# Side-chain replacements in a minibinder against a Fis family transcriptional regulator

The target is a Fis family transcriptional regulator from Microbacteriaceae.

Target sequence: MRWDDLFDDLAGELQGALDDEAARRAVDEERLRVGRLTVRERLVALAESSSAPVSLQLSDGSIVAVRPKAFGSDWLSAELLAESGRARVCIVPTAGIASLVLSEEQLIASLREPAASGPGDLSGRLGLAFALRDLGRRRRQCEFVVTTGTIVGTIDRVARDHVDVAVHERGVARRARDVVAYRIIPLEDLRLVILAGD

Starting binder sequence: NDDDSSEPIMIIPSDDGSVLALVFRQRDPDDGEVSYWIYVIDRDLEVVKEVVLVGDYSEAEVADAARQAIAEVLQ

A model of the two together, with the target as the first chain:
């Protein structure tokens, strides 16, 4: 065995070991990244990969199918899919999500790194209270799904940790004489807010 | 579209950049009355002040009200 052949063999073995270390380091970095993902980030990644509906189990145990549209800091807007085939716009507080019900394909997609935020991503940082203020300002009639049932009405005001709802019939304007009750709903008790209009 | 009845019309930062005022113009869907909704928002994006002007105001008047709201937060 010549010295040149021995050094070529050693160089090949050294390069193989360096390549293996780089591969191991890449696996370790991916494991760390995945370990730091939040549920919100997994939902964002899933929505970026597909327009397919996502099944959400809410804190009351019910399951809804939604097509996510936009993400705030602690909520998302989505199309709520109904058996009638008519989609309704909804607000889903992330704290009201008990679990995600995913296929294997959706599970894998949810583990991808979400795209970086683009310009004008102010709405992505706004909280649930701000989204509800928008609905109240617009005087949108909504269905407020809470643990104890559903409240139909219009938002009168949003405060630090709760929302004031004037309860009135669907399709009836919020007039003082048409309000049948006032409900004060802690934001933590909201499971789903469904917008009237479809 | 009913969603277009409320639109952002101006953003006014404070001189030191610690807060900003976000202003929406709202048209009442029932009677068409105009109102202006001014939110003073801190760096955590929390609303720390809300001012509502009901009526037909000029852009300059609304901007002055927004600057007043900022000044009240900062004093």
């Amino acid at each position: 065995m010549r010295w040149d052949d021995l050094f070529d063999d050693l160089a090949g073995e050294l390069q193989g070991a360096l390549d293996d270390e780089a591969a191991r380091r890449a696996v370790d970095e991916e494991r760390l990244r995945v370990g730091r993902l939040t549920v919100r980030e997994r939902l964002v990644a899933l929505a970026e990969s597909s327009s397919a509906p996502v099944s959400l189990q809410l804190s009351d145990g019910s399951i809804v199918a939604v097509r996510p549209k936009a993400f705030g800091s602690d909520w998302l807007s989505a199309e709520l899919l109904a058996e009638s085939g008519r989609a309704r716009v909804c607000i889903v507080p992330t704290a009201g999500i008990a679990s995600l019900v995913l296929s294997e394909e959706q599970l894998i997609a949810s583990l991808r790194e979400p795209a970086a935020s683009g310009p004008g991503d102010l709405s992505g940082r706004l909280g649930l209270a701000f989204a509800l203020r928008d609905l109240g300002r617009r005087r949108r009639q909504c269905e407020f799904v809470v643990t104890t049932g559903t409240i139909v009405g219009t938002i009168d005001r949003v405060a630090r940790d709760h929302v004031d709802v004037a309860v009135h019939e669907r399709g009836v304007a919020r007039r003082a004489r048409d309000v049948v009750a006032y409900r004060i709903i802690p934001l933590e008790d909201l499971r789903l807010v469904i917008l009237a209009g479809d | 579209n009913d969603d277009d009845s409320s639109e952002p019309i101006m953003i006014i930062p404070s001189d030191d950049g610690s807060v900003l005022a976000l202003v929406f113009r709202q048209r009442d869907p029932d009677d068409g009355e105009v109102s202006y909704w001014i939110y003073v928002i801190d760096r955590d994006l929390e609303v720390v002040k809300e001012v509502v002007l009901v009526g037909d105001y000029s852009e300059a008047e609304v901007a002055d009200a927004a600057r007043q709201a900022i000044a009240e937060v900062l004093q």

All structures described here, and all gains, losses and ties in binding, are computed estimates rather than measurements.

1. The E50Q mutant, modelled in complex with the target, is seemingly a weaker binder than the starting design, which remains the parent sequence. E50, on binder strand 4, only grazes target R133, and the mutant cannot be placed reliably. Losing a negative charge near an arginine may matter, though so faint a contact explains little.

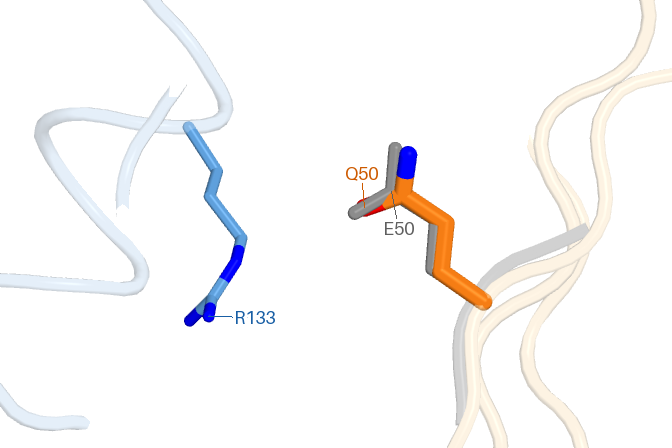
E50Q is overlaid on the parent pose near target R133, with the old side chain gray, the new one orange and target residues blue. These views use one predicted model apiece and draw its polar contacts as dashes; some don't hold up in repeat predictions, and the text doesn't count them.

2. The binder with W37R is a weaker predicted hit than the parent sequence. W37, on strand 3, lies against target R137, whereas the mutant has no dependable pose. Setting one arginine beside another probably introduces charge repulsion.

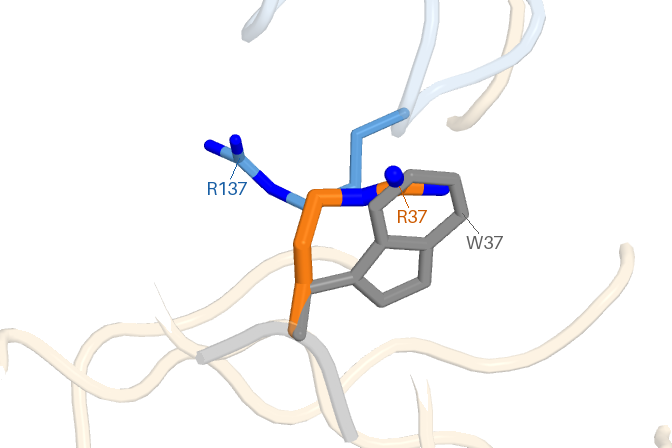
W37R is overlaid on the parent pose beside target R137.

3. With D2P+S6A, the binder is predicted to hold the target less avidly. Loop residue D2 only brushes target R138, but S6, on strand 1, rests against R138 and hydrogen-bonds to R137. Loss of the serine hydroxyl is a plausible cause, although the new pose is uncertain and the proline may contribute.

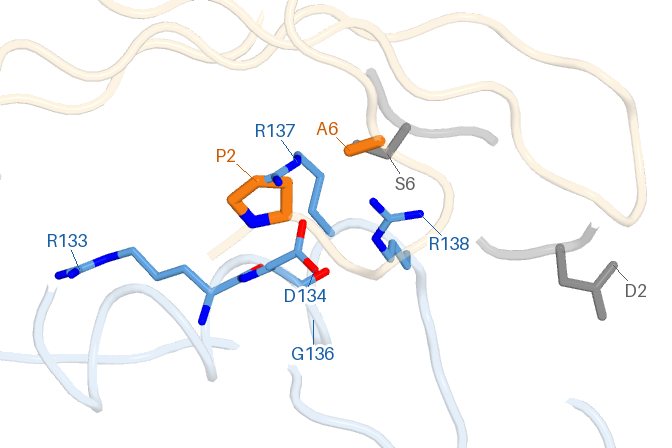
D2P+S6A is overlaid on the parent pose near target R133, D134, R137 and R138.

4. If L45G+E50R is tested, it is expected to come out behind the parent sequence. Glycine removes a loop side chain that nestles against target L122, R125 and L126, while arginine brings positive charge near target R133. Either could hurt, and the model offers no trustworthy arrangement to inspect.

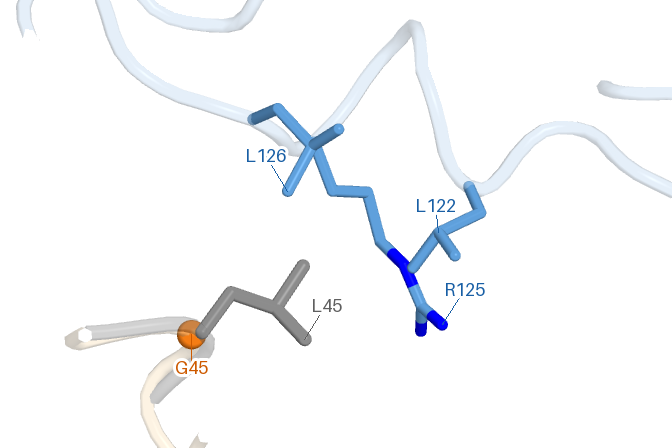
L45G is overlaid on the parent pose beside target L122, R125 and L126.

5. The D3L+P29A replacements are predicted to be neutral for affinity, and are not kept. These loop positions give up a backbone hydrogen bond to target R138 and packing against R139, respectively. Binder L45 also leaves target L122 and L126, but binder L22 gains L122 and binder I41 gains F130, which may compensate.

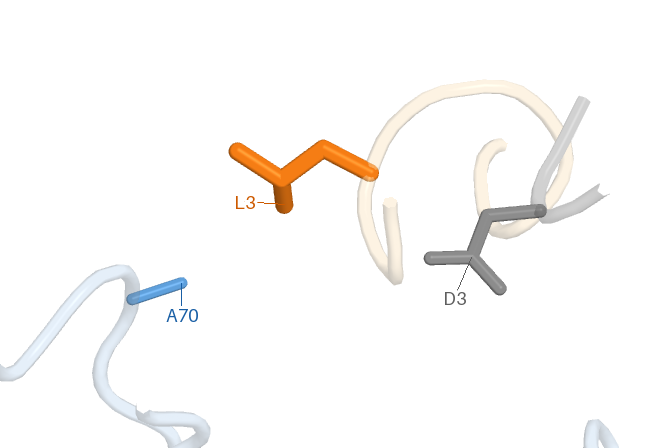
D3L is shown with target A70, with the parent binder overlaid on the mutant pose.

6. In the F24D+Q26W mutant, the modelled interaction with the target is weakened. Both positions lie on strand 2 and originally touch target R137, with F24 also meeting target F130. No reliable pose emerges. A carboxylate is a poor partner for a phenyl ring and tryptophan may crowd the site, but the two effects cannot be separated.

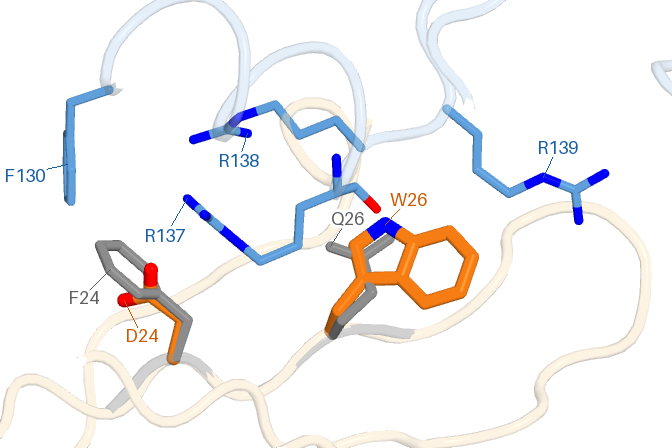
F24D+Q26W is overlaid on the parent pose near target F130, R137, R138 and R139.

7. The D4N mutant, modelled with the target, seems no different as a binder, and the parent sequence stands. Loop residue D4 has no lasting target contact, which fits a tolerance for losing its charge, although the mutant's placement is uncertain.

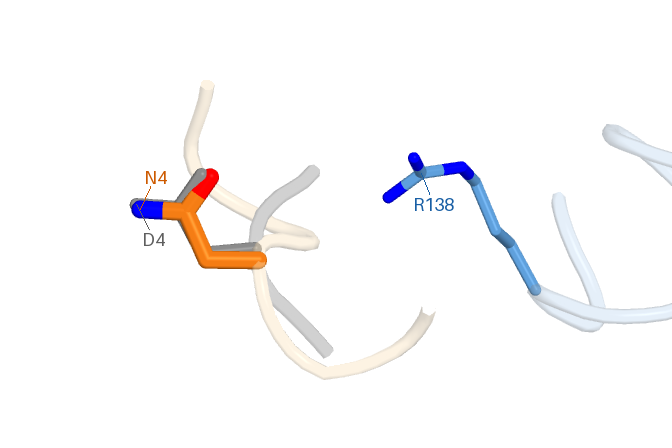
D4N is shown with target R138.

8. The binder with Y39K+L45F is computed to be a weaker hit than the parent sequence. Y39, on strand 3, leans on target R133 and hydrogen-bonds to R137, so lysine would put a positive charge beside two others. Phenylalanine may also fit poorly where binder L45 meets target L122, R125 and L126. The complex is not confidently modelled, and neither replacement can be blamed alone.

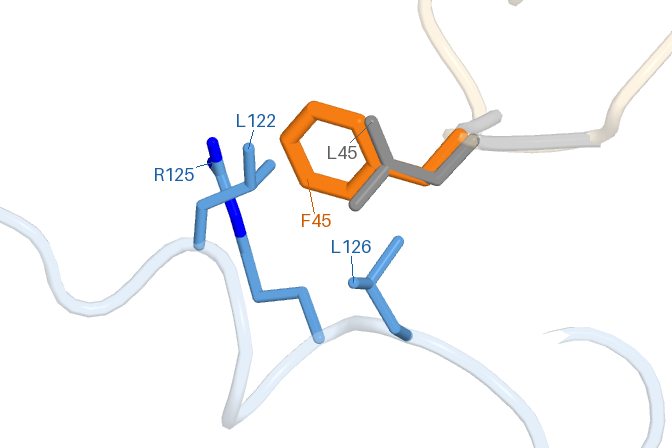
L45F is overlaid on the parent pose beside target L122, R125 and L126.

9. With S6R, the model suggests that the binder may well bind less avidly. The small serine sits against target R138 and hydrogen-bonds to R137, while the mutant finds no convincing pose. A long, positive side chain probably suits neither the space nor the charge there.

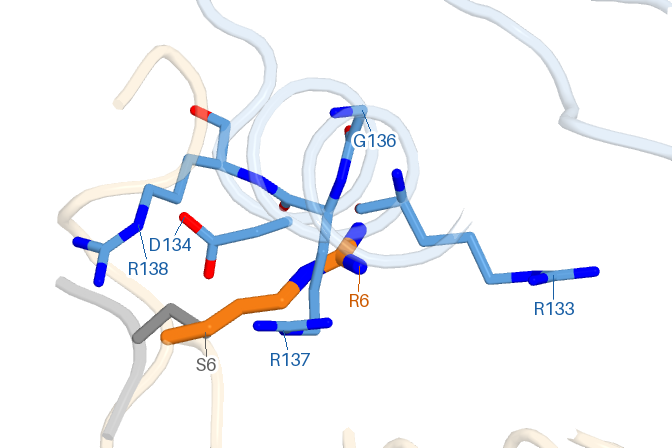
S6R is overlaid on the parent pose near target R133, D134, R137 and R138.

10. If W37N is tested, it is expected to come out level with the parent sequence, which is retained. Asparagine lies against target R137 as tryptophan does, and binder L22 picks up target L122. The large ring thus appears dispensable, supporting charge as the difficulty with W37R.

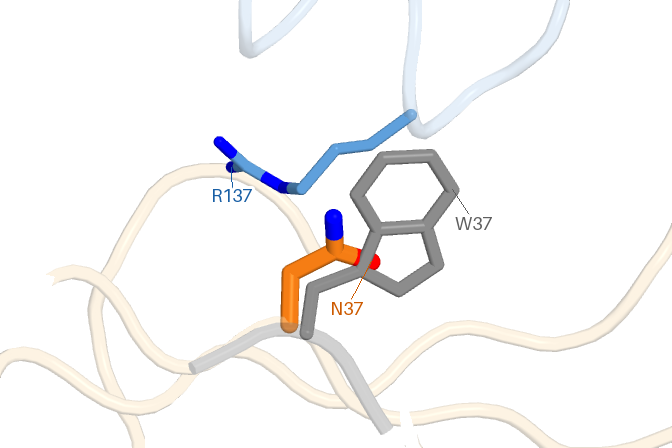
W37N is shown beside target R137.

11. The Q26N+V54K replacements greatly enhance predicted affinity, and this mutant becomes the parent sequence. N26, one methylene shorter than glutamine, still rests against target R137 and adds a hydrogen bond to its backbone. Position 54, on strand 4, has no persistent target contact before or after. Elsewhere, binder D3 gains a salt bridge to target R138, and binder L45 loses target L126. The contacts point toward N26 as the cause, but no mutant isolates it.

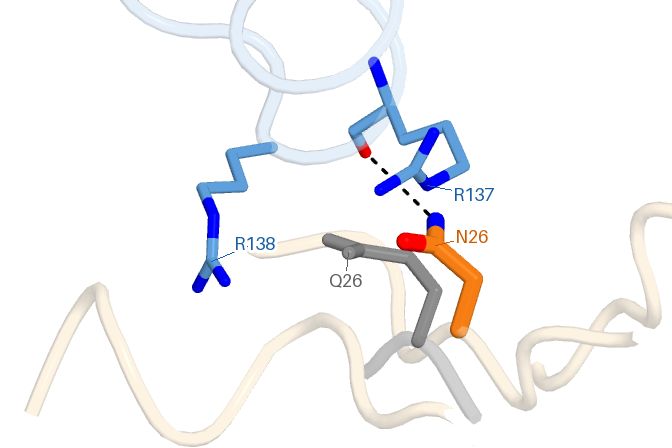
Q26N is shown with target R137 and R138.

12. In the D30Q mutant, the computed interaction is preserved, and the parent sequence is unchanged. Loop residue D30 forms a salt bridge with target R139, whereas glutamine merely skims target A173. That bridge seems to add little, perhaps because binder D28 also pairs with R139.

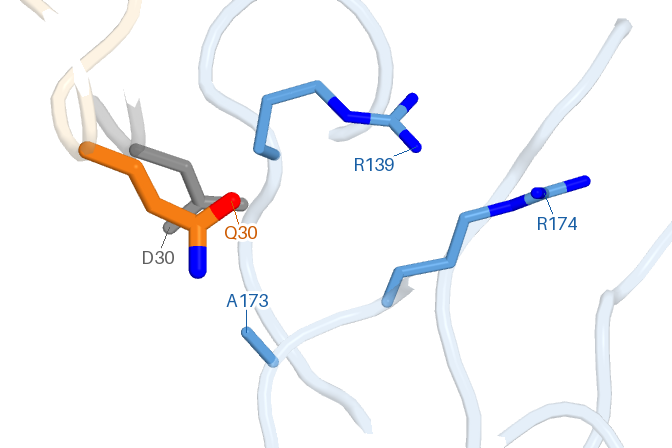
D30Q is shown with target R139, A173 and R174.

13. The I41L mutant, modelled in the complex, is seemingly a stronger binder and is carried forward. Both side chains reach from strand 3 to target F130, but leucine branches farther from the backbone and may fit the ring better. Binder L45 also regains target L126, and binder D3 adds a salt bridge to target R140, so the benefit could be partly indirect.

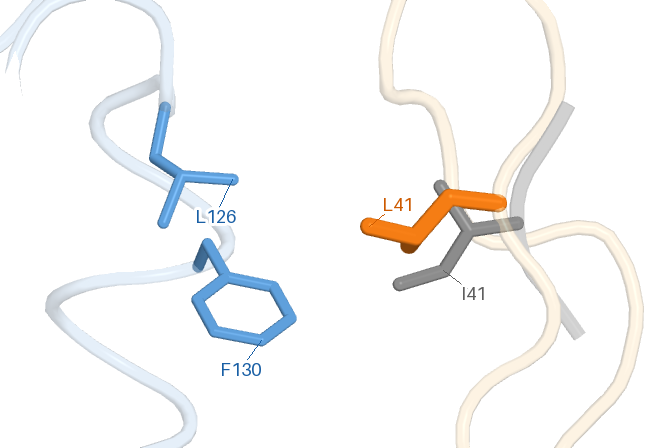
I41L is shown with target L126 and F130.

14. The binder with L45G is a far weaker predicted hit than the parent sequence. Leucine covers target L122, R125 and L126, while glycine scarcely reaches the last two. Binder E50 gains a salt bridge to target R133 as binder D3 loses its bridge to R140. Seen here without E50R, the replacement suggests that this loop's nonpolar packing is a major support of the interface.

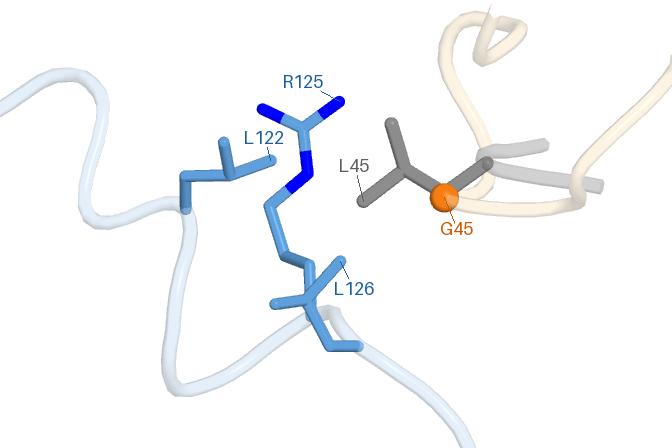
L45G is shown with target L122, R125 and L126.

15. With L45Q, the binder is expected to bind far less avidly. Glutamine keeps contact with target R125 but loses both leucines, suggesting that a polar group of similar size cannot replace a hydrophobic one. The binder's N-terminal region also rearranges: D3 loses its bonds to target R138 and R140, and S6 its hydrogen bond to R137. New contacts from binder S5 to R137 and R138, and from binder L22 to L122, apparently do not compensate.

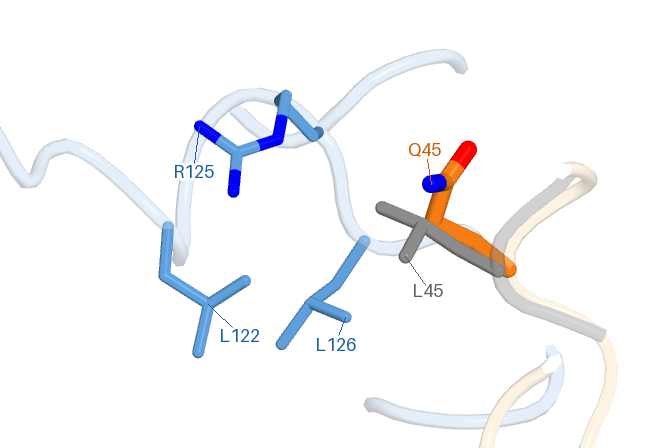
L45Q is shown with target L122, R125 and L126.

16. If W37K is tested, it is predicted to come out far behind the parent sequence. Tryptophan's contact with target R137 gives way to an uncertain pose. Because lysine and arginine both fare badly where asparagine is tolerated, positive charge is a likelier cause than loss of the ring.

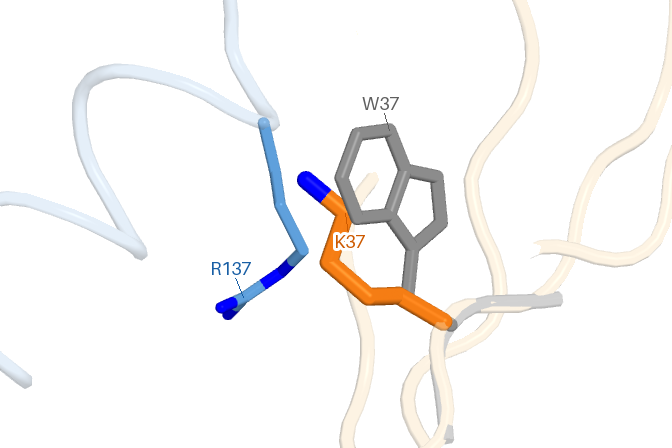
W37K is overlaid on the parent pose beside target R137.

17. The D28Y replacement enhances computed affinity and joins the parent sequence. On strand 2, aspartate's salt bridge to target R139 is exchanged for a tyrosine that lies against R139 and hydrogen-bonds to the backbone of R137. Binder N26 gives up its own bond to that backbone, and binder D30 its bridge to R139, while binder D31 and E33 both pair with R139. The ring probably adds packing while nearby carboxylates satisfy the charge.

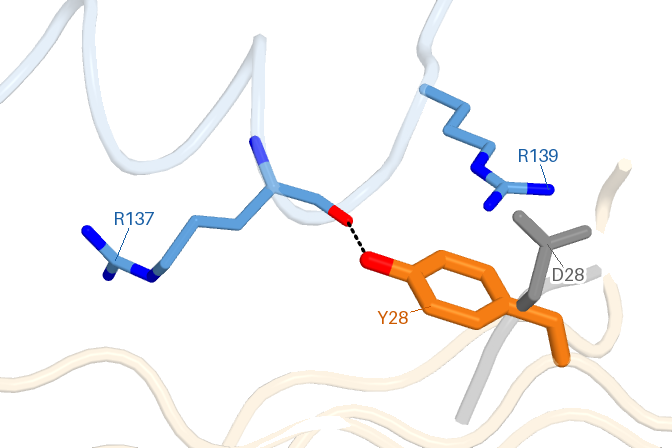
D28Y is shown with target R137 and R139.

18. In the F24G mutant, the modelled interaction is greatly weakened. Phenylalanine on strand 2 touches target F130 and R137, and glycine holds neither. Binder V47 also loses F130 and binder S6 loses its packing against R138, although binder W37 gains F130. The ring appears both to supply contact surface and to help position other residues.

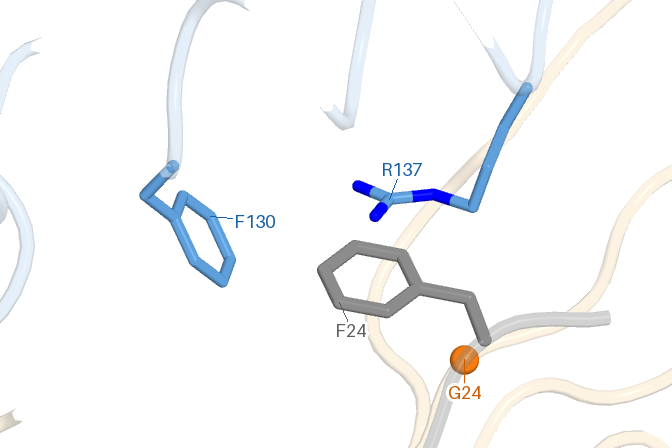
F24G is shown with target F130 and R137.

The best design overall carries Q26N+D28Y+I41L+V54K. It is predicted to bind far better than the starting design, and its interface is modelled with confidence.

Final binder sequence: NDDDSSEPIMIIPSDDGSVLALVFRNRYPDDGEVSYWIYVLDRDLEVVKEVVLKGDYSEAEVADAARQAIAEVLQ

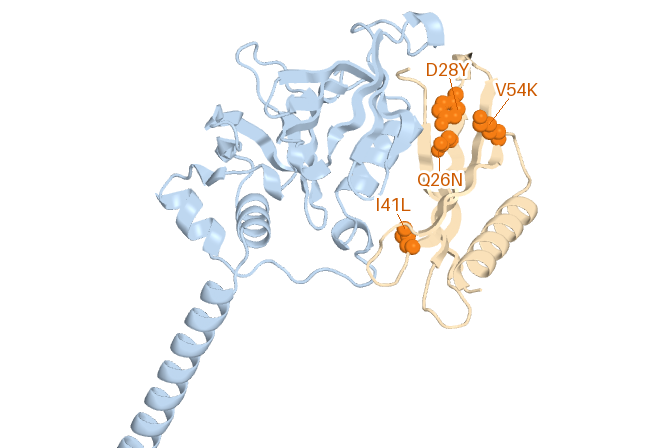
The final complex is shown with the target pale blue, the binder pale orange and the side chains that differ from the start as orange spheres.

Against this target, the predictions favor a binder that covers a nonpolar patch and accommodates the arginines beside it. Binder L22, F24, Y39, L41 and V47 gather around target F130, with phenylalanine much preferred to glycine at 24 and leucine preferred to isoleucine at 41. Binder position 45 calls for a hydrophobic side chain such as leucine to span target L122, R125 and L126.

Around target R137, R138 and R139, the predictions favor uncharged side chains that pack or hydrogen-bond: serine at binder position 6, tyrosine at 28 and 39, and tryptophan or asparagine at 37. N26 also packs here, though its benefit is not separated from that of K54. Binder D31 and E33 supply countercharge to R139, yet individual salt bridges can be expendable. The replacements to avoid are those that put positive charge at binder position 6 or 37, strip the side chain from 24 or 45, make 45 polar or, for less clear reasons, neutralize E50.